Binder design against a bacterial polyketide cyclase/dehydrase and lipid transport family protein: fourteen variants of an antibody Fv

Target, a bacterial protein of the polyketide cyclase/dehydrase and lipid transport family (possibly one domain of it): MERLPYIDEHAITLDANRADTWSALLRVMCRDPHDATTVPVGFVLDEARAPARFALKGRHWFAVYRWVFELDELDGAARTRLRAATWAAFPGIHGKAYRALVIGTGAHRVAVRWTLKRVAARVHSRRTPVP

Starting design, VH and VL, each chain numbered sequentially from its first residue: VH: QVQLVQSGAEVKKPGASVKVSCKASGYTSKYGIVHWVRQAPGQGLEWMGTINVDSGKTNYAQKFQGRVSMTRDTSTSTVYMELSSLRYEDTAVYYCARIDLYSSEGFPFLPFEKRYYWGQGTLVTVSS VL: QSVLTQPASVSGSPGQSITISCTGTSSDVEYLEDVSWYQQHPGKAPKLMIYEDSKRPSGVSSRFSGSKSGNTASLTISGLQAEDEADYYCFSDVGSPNYVFGGGTKLTVL

Co-folded model of the target and the binder:
């Protein structure tokens, strides 16, 4: 596939290791959090390299897109930076109108940041078992 | 509106097998997950396993490993659960429950919503 | 025996609030994730009341609320009504890939 235009990247930092962050990410993104292929309708799994990279691709008749989550270790693996990057093309006149509605209004940015906040909420609620 | 319609009640002898069907009527995504759950008379709900309707991938509860088989037929939007080597304690109502995911219209990056559906249940009686 | 412990029964009077607990009681429970609550009237299929710990499906009364803290999930029913009398089950992923129902709670409205 030809390179898609870059749209943006959003990131958060979580007080959790990558394995716990990965688990939370799949619970937000997958119908079955134990099966990374159960991605949202409209997407196909491009790559699931646990616990570092979760990449989706998709085609809508107004847009072609990739949505890539990357998990970076911080502070000796005690924390994780979760980055969500988007590439997309909006072909034709209908695609350009659709881009204005999604990207130009800020709806995309809101949706991505809301997704990251959902992951953070799940990570925060996780409890380490006590003896 | 999605409805899950299960096959009718069955009476089986110990040692036999039973195959329960669960057909989705109405629009469904081919990307669903189906859980199978049973309930013996006067008892609680017991999880048996899942099947991914797209890939056919299954996950079974350890208790049922070796006796349960879940399959699907994508052309008819039907999943099946087969339980073999039946015992008296397998007498129960068997339910299918489906989870579908859909996107908000017009926005490919908007949040996805899960939808949950239950079948009406299938009574399987194991009796001699 | 379920690894998710619920009280066997709870009761309340019309108009009261009650809370049903669901606790992972053993070291075998690594976490509670995606907690769901099901209501079941006699002879009927279970009905989903709460999913993802605290979310209500469309058509479920706001009198039902869910919460989770640590290895304990709770279902709270405010403004009890006679039709709330039913069995209630929690359901959770307690460790990959281990889905478990709680033992169930019979709610009686007096």
């Amino acid at each position: 596939m030809e390179r898609l235009p870059y749209i943006d990247e959003h990131a958060i930092t979580l007080d959790a290791n990558r394995a716990d962050t990965w688990s939370a990410l799949l619970r937000v993104m997958c119908r079955d959090p134990h099966d990374a292929t159960t991605v949202p309708v409209g997407f196909v799994l491009d790559e699931a390299r646990a616990p570092a990279r979760f990449a989706l691709k998709g085609r809508h008749w107004f847009a072609v897109y990739r949505w890539v989550f990357e998990l970076d270790e911080l502070d000796g693996a005690a924390r994780t930076r979760l980055r969500a990057a988007t590439w997309a093309a909006f072909p034709g006149i209908h695609g350009k109108a659709y881009r204005a509605l999604v990207i130009g209004t800020g709806a995309h940015r809101v949706a991505v940041r809301w997704t990251l906040k959902r992951v953070a909420a799940r990570v925060h609620s996780r409890r380490t078992p006590v003896p | 509106q999605v409805q899950l319609v299960q096959s009718g009640a069955e009476v089986k002898k110990p040692g036999a097998s039973v195959k329960v069907s669960c057909k989705a009527s109405g629009y469904t995504s081919k990307y669903g997950i189906v859980h199978w759950v049973r309930q013996a008379p006067g008892q609680g709900l017991e999880w048996m396993g899942t099947i991914n309707v797209d890939s056919g991938k299954t996950n079974y509860a350890q208790k049922f490993q070796g006796r349960v088989s879940m399959t699907r037929d994508t052309s008819t939007s039907t999943v099946y659960m087969e339980l073999s080597s039946l015992r008296y304690e397998d007498t129960a109502v068997y339910y299918c429950a489906r989870i579908d995911l859909y996107s908000s219209e017009g926005f490919p990056f908007l949040p996805f919503e899960k939808r949950y559906y239950w079948g009406q249940g299938t009574l399987v009686t194991v009796s001699s | 025996q379920s690894v998710l412990t619920q009280p066997a029964s709870v009761s309340g009077s019309p108009g009261q609030s009650i809370t049903i607990s669901c606790t992972g009681t053993s070291s075998d429970v690594e976490y509670l994730e995606d907690v769901s609550w099901y209501q079941q009237h006699p002879g009927k299929a279970p009905k989903l009341m709460i999913y993802e710990d605290s979310k209500r499906p469309s058509g479920v009364s706001s009198r039902f609320s869910g919460s989770k803290s640590g290895n304990t999930a709770s279902l709270t029913i405010s403004g009890l009504q006679a039709e709330d009398e039913a069995d209630y089950y929690c359901f959770s992923d307690v460790g990959s890939p281990n889905y478990v129902f709680g033992g169930g709670t019979k709610l009686t409205v007096l």

Everything below, structures and outcomes alike, comes from computer models, and no experiment has checked any of it.

1. The first variant combined VL E33Y + VL P97G, in CDR-L1 and CDR-L3, and it was less likely to bind, by the model. The starting design stayed the working design. VL E33 had made salt bridges with the target's R122 and R126 while packing against R27 and R126. Y33 kept the packing and hydrogen-bonded to R126, but it had no negative charge to offer. VL P97 had packed against the target's H34, and G97 made only slight contact there. Swapping an acid for a neutral residue beside several arginines probably cost something, but the two edits were not separated.

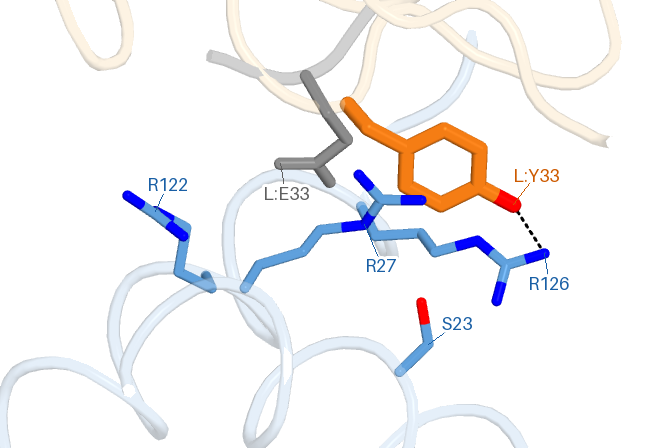
VL E33Y, with the old side chain in gray, the new one in orange, and the target's S23, R27, R122 and R126 in blue. Here and below, any dashes link polar atoms that lie close in one sampled model; some don't hold up in repeat predictions, and the text doesn't count them.

2. Next came VH N59L + VH G106Y, in CDR-H2 and CDR-H3. Computed binding went down, so neither edit was kept. L59 packed against the target's H34, where N59 had only grazed D32. Y106 packed against W61 and made backbone hydrogen bonds to H60 and Y98, where G106 had had no steady contact. Elsewhere, VH N52 lost its hydrogen bond to D35 and VL D93 its packing on H34. The losses may have outweighed the gains, but the contacts don't settle it, and they don't say which edit did the harm.

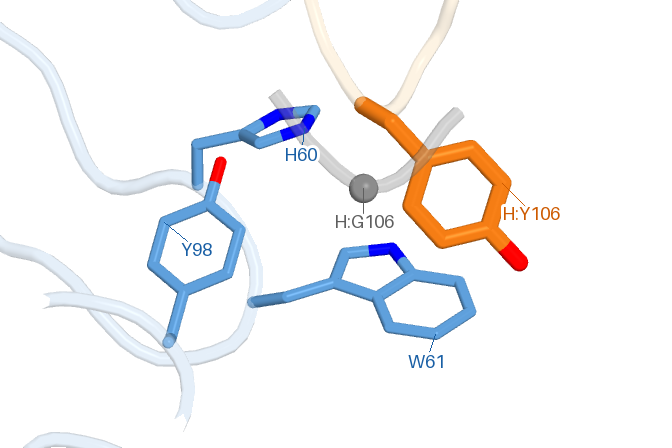
VH G106Y, with the target's H60, W61 and Y98.

3. VH L101F, a single edit in CDR-H3, was predicted to improve binding, and it was carried forward into the working design. L101 had packed against the target's R31 and P40. F101 still packed on R31, though no longer on P40, and nearby VH F109 now also packed on W67. An aromatic ring can sit favorably against a positively charged arginine, which may be part of the reason.

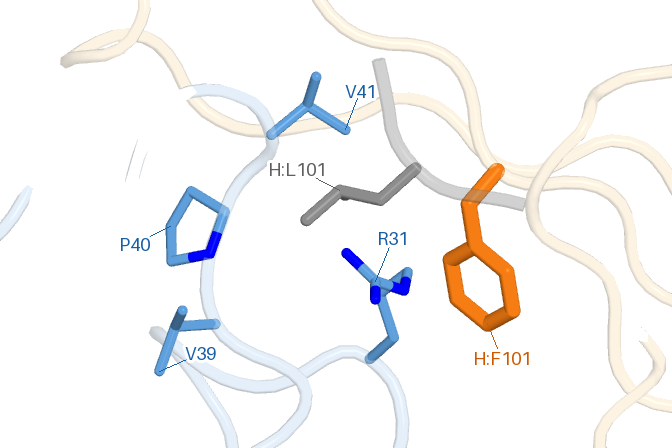
VH L101F, with the target's R31, V39, P40 and V41.

4. VH F112V, also in CDR-H3, was predicted to be harmless, with computed binding about level, and the working design kept F112. That phenylalanine had packed on the target's C30 and R31, while the smaller V112 had no steady contact. VH P111 also stopped packing on R118, but VH S55 gained a hydrogen bond to D35 and VH E105 packed on V41. The ring's contacts were apparently either worth little or offset by these gains.

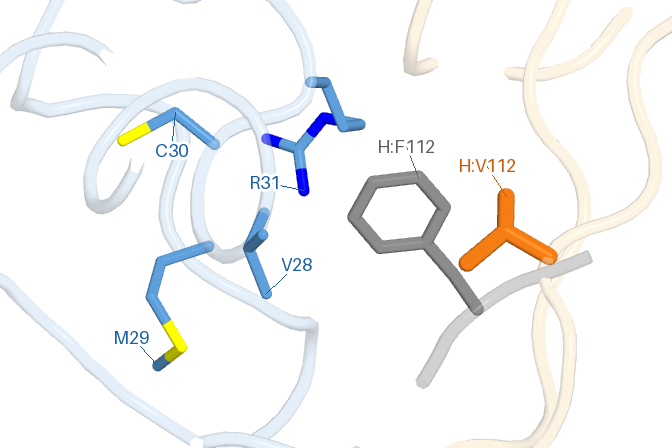
VH F112V, with the target's V28, M29, C30 and R31.

5. With VH S103L + VL D93L, one edit in each chain's CDR3, the complex was predicted to be strongly destabilized, and both edits were dropped. L103 packed on the target's V41, which S103 had hardly reached. On the other chain, D93 had formed a salt bridge with R27 and a hydrogen bond to H34. L93 still packed on both residues but made neither polar contact. Losing a negative charge next to an arginine is the likelier cause, although S103L was never tried alone.

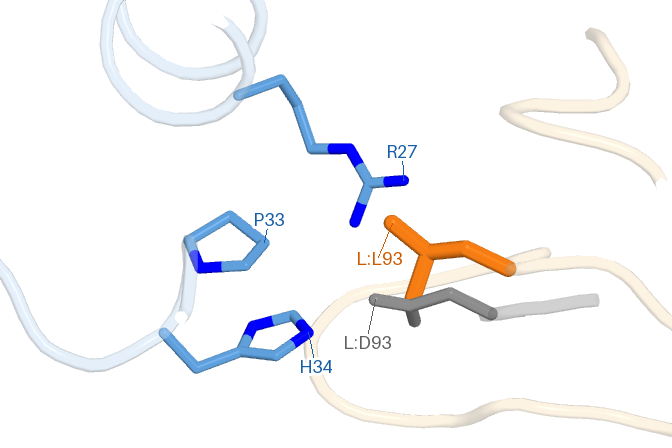
VL D93L, with the target's R27, P33 and H34.

6. VH G106F, in CDR-H3, made the design more likely to bind, by the model, and it joined L101F in the working design. G106 had offered only a backbone hydrogen bond to the target's Y98. F106 kept that bond, added another from its backbone to H60, and packed its ring on Y98 and L101. The neighboring VH F107 also gained packing on H108 and A111. The probable benefit is extra nonpolar contact where glycine has no side chain.

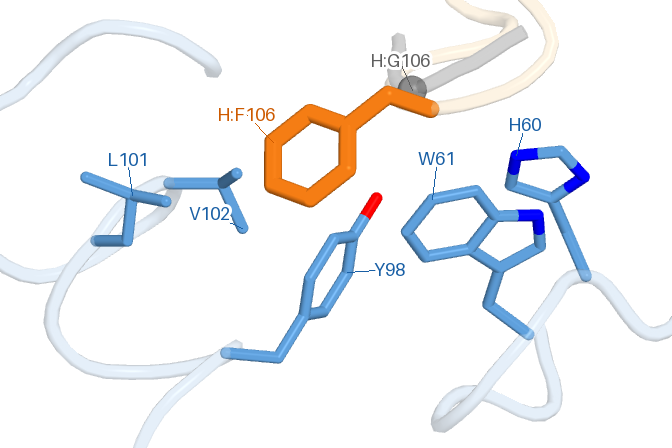
VH G106F, with the target's H60, W61, Y98, L101 and V102.

7. VH F107Q, one position along, was predicted to be very harmful, and F107 was retained. The phenylalanine had packed among the target's V102, A107, H108 and A111. In the variant the whole binding pose shifted, and Q107 instead packed on P40 and V41 and hydrogen-bonded to the backbone of V41. VH F106 also lost both its packing on Y98 and its backbone bond to that residue. A polar side chain is a poor substitute for an aromatic one in a mostly nonpolar setting, which fits the size of the drop.

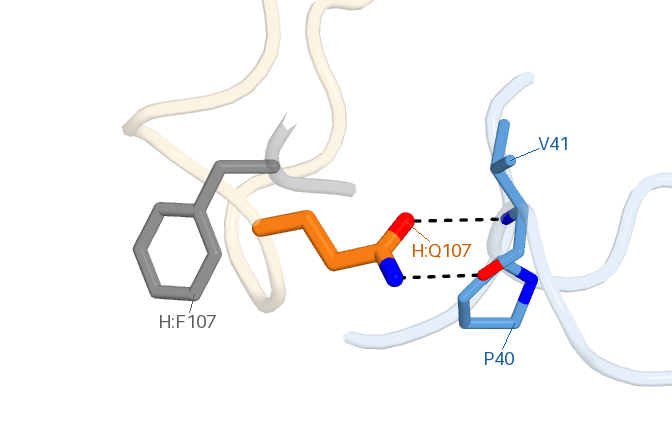
VH F107Q, with the old binder laid onto the new pose and the target's P40 and V41 shown.

8. VH F109L + VL D53H, in CDR-H3 and CDR-L2, was predicted to impair binding, and the working design did not change. F109 had packed on the target's F43, W67, T86 and H108. L109 held on to F43 and W67 and picked up A111, but lost T86 and H108, and VH F107 lost its packing on H108 and A111. VL residue 53 had no steady contact before or after. That points toward the loss of the aromatic ring at 109, without proving it.

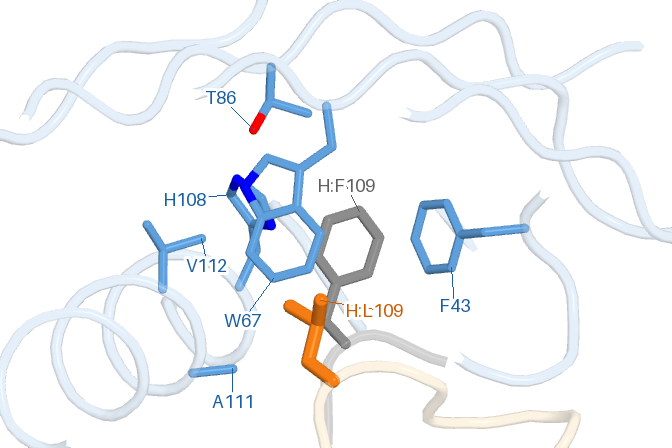
VH F109L, with the target's F43, W67, H108, T86, A111 and V112.

9. Replacing a charged residue in CDR-H2, VH K57L lowered computed binding and was not adopted. K57 had formed a salt bridge with the target's D35, and L57 scarcely touched that residue. VH E105 gained some packing on V41, evidently not enough to compensate. The simplest reading is that an acidic residue was left without its positive partner.

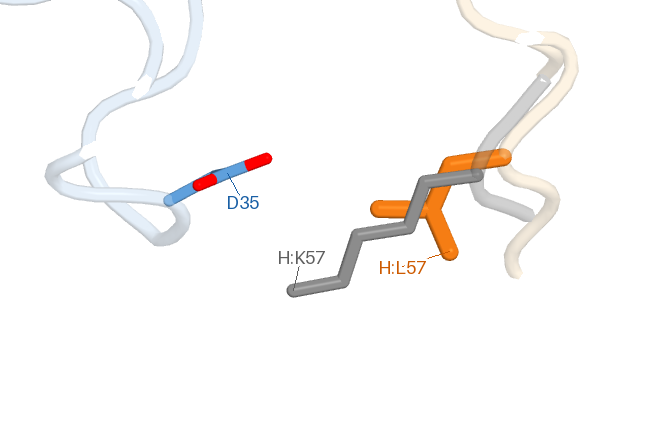
VH K57L, with the target's D35.

10. VL P97S, in CDR-L3, was less likely to bind, by the model, so P97 remained. The contacts don't explain this: S97 still packed on the target's H34, as the proline had, and even added a hydrogen bond to it. Proline's stiffness may help hold the loop in shape, but that is a guess.

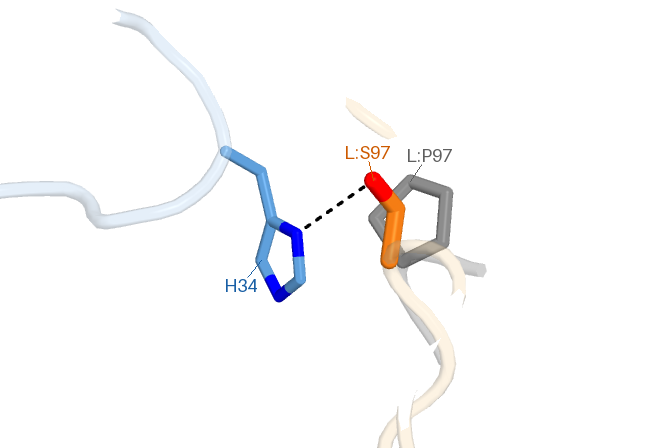
VL P97S, with the target's H34.

11. VH Y31W + VH K57Y, in CDR-H1 and CDR-H2, was predicted to be harmful, and the working design stood. W31 packed on the target's R31 and V41, just as Y31 had. Y57, however, lost the salt bridge with D35 and barely met it. Lysine's missing charge is the more visible change and agrees with the K57L result, but the tryptophan's share can't be ruled out.

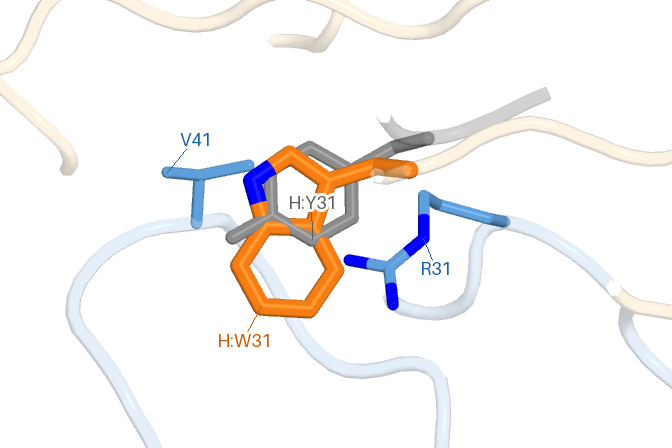
VH Y31W, with the target's R31 and V41.

12. VH F112R, a second edit at this CDR-H3 position, left computed binding about where it was and was not carried forward. F112 had packed on the target's C30, R31 and P40, and R112 had no steady contact. Elsewhere, VH F106 gained packing on F62, VH P108 gained packing on G42, and VL E33 formed a salt bridge with R27, while VL Y31 lost its hydrogen bond to R27. As with valine, losing the ring's contacts had no clear net cost.

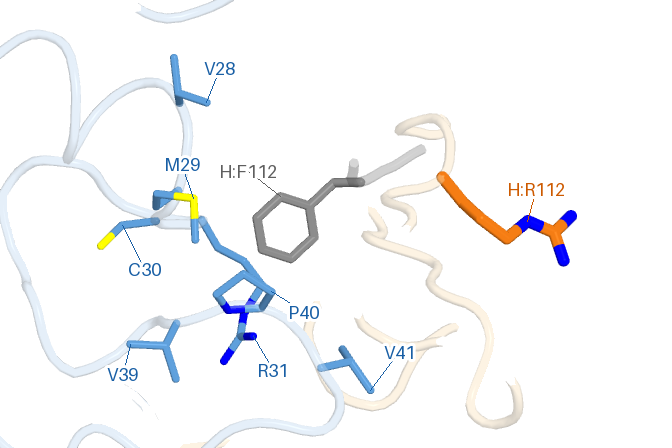
VH F112R, with the target's V28, M29, C30, R31, V39, P40 and V41.

13. VH N52Q + VH E105P, in CDR-H2 and CDR-H3, was predicted to stabilize the complex, and both edits entered the working design. N52 had only brushed the target's T38, whereas the longer Q52 hydrogen-bonded to D32 and D35. P105 gave up the backbone hydrogen bond that E105 had made to H60. VH D54 and VL E33 gained salt bridges with R31 and R27, while VL Y31 lost its hydrogen bond to R27. Q52's new polar contacts are a plausible source of the gain, but the edits were not tested apart.

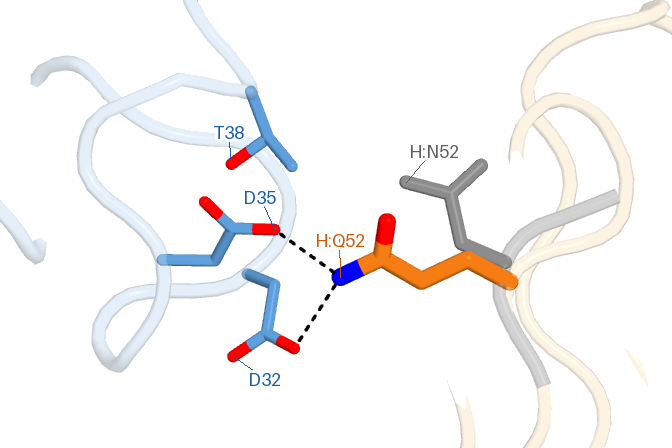
VH N52Q, with the target's D32, D35 and T38.

14. VH P105G + VL Y31H, in CDR-H3 and CDR-L1, was predicted to impair binding, and both edits were rejected. G105 regained the backbone hydrogen bond to the target's H60. H31 still packed on R126 but lost the tyrosine's hydrogen bond to it, and framework residues VL S69 and G70 lost their hydrogen bonds with R127. The weaker hold on this arginine-rich edge may be the reason, though either edit could have contributed.

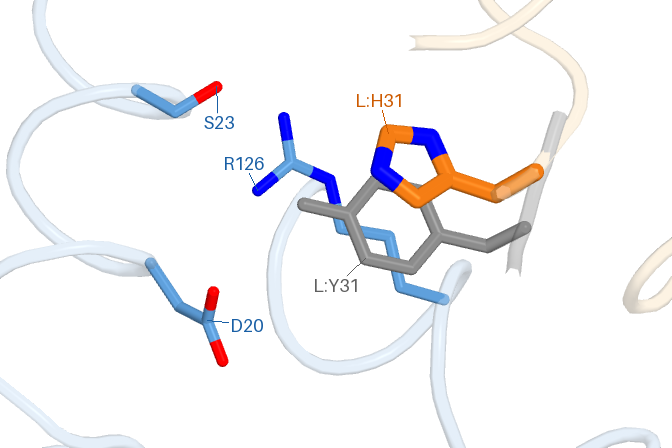
VL Y31H, with the target's D20, S23 and R126.

The overall best was the variant from trial 13, which carries VH L101F + G106F + N52Q + E105P. By the model it is far more likely to bind than the starting design.

Best design, VH and VL: VH: QVQLVQSGAEVKKPGASVKVSCKASGYTSKYGIVHWVRQAPGQGLEWMGTIQVDSGKTNYAQKFQGRVSMTRDTSTSTVYMELSSLRYEDTAVYYCARIDFYSSPFFPFLPFEKRYYWGQGTLVTVSS VL: QSVLTQPASVSGSPGQSITISCTGTSSDVEYLEDVSWYQQHPGKAPKLMIYEDSKRPSGVSSRFSGSKSGNTASLTISGLQAEDEADYYCFSDVGSPNYVFGGGTKLTVL

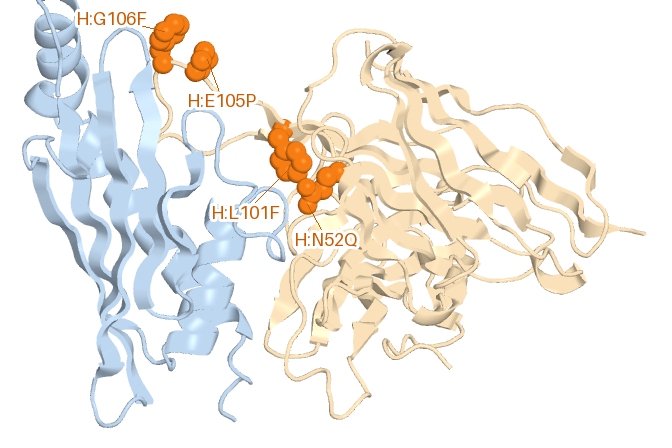
The whole final complex, with the target in pale blue, the binder in pale orange, and the side chains that differ from the start as orange spheres.

What do the predictions favor against this target? On the VL side, they favor negative charge facing the target's arginines. D93 and E33 both pair with R27, and E33 also reaches R122 and R126. Neutral replacements at either position came out worse, though always alongside a second edit. VL D34 makes similar salt bridges but was never varied. VL P97 is best left alone, since serine by itself was worse and glycine was worse in a pair.

On the VH side, the target's D32 and D35 call for polar or positively charged partners. K57 should keep its charge, as leucine alone and tyrosine in a pair both lost out, and glutamine at 52 looks useful, with the caveat that it arrived together with E105P.

CDR-H3 should present aromatic side chains to the target's largely nonpolar surface. Phenylalanine was favored at 101 and 106, and F107 should not be made polar. F109 probably matters too, though its only test included another edit. Tyrosine at 106 remains an open question, because it was tried only with N59L and in an earlier background. Position 112 tolerated both valine and arginine, so it is a reasonable place to change for other purposes. The main things to avoid are removing charges that face opposite charges and putting polar groups into the aromatic contact.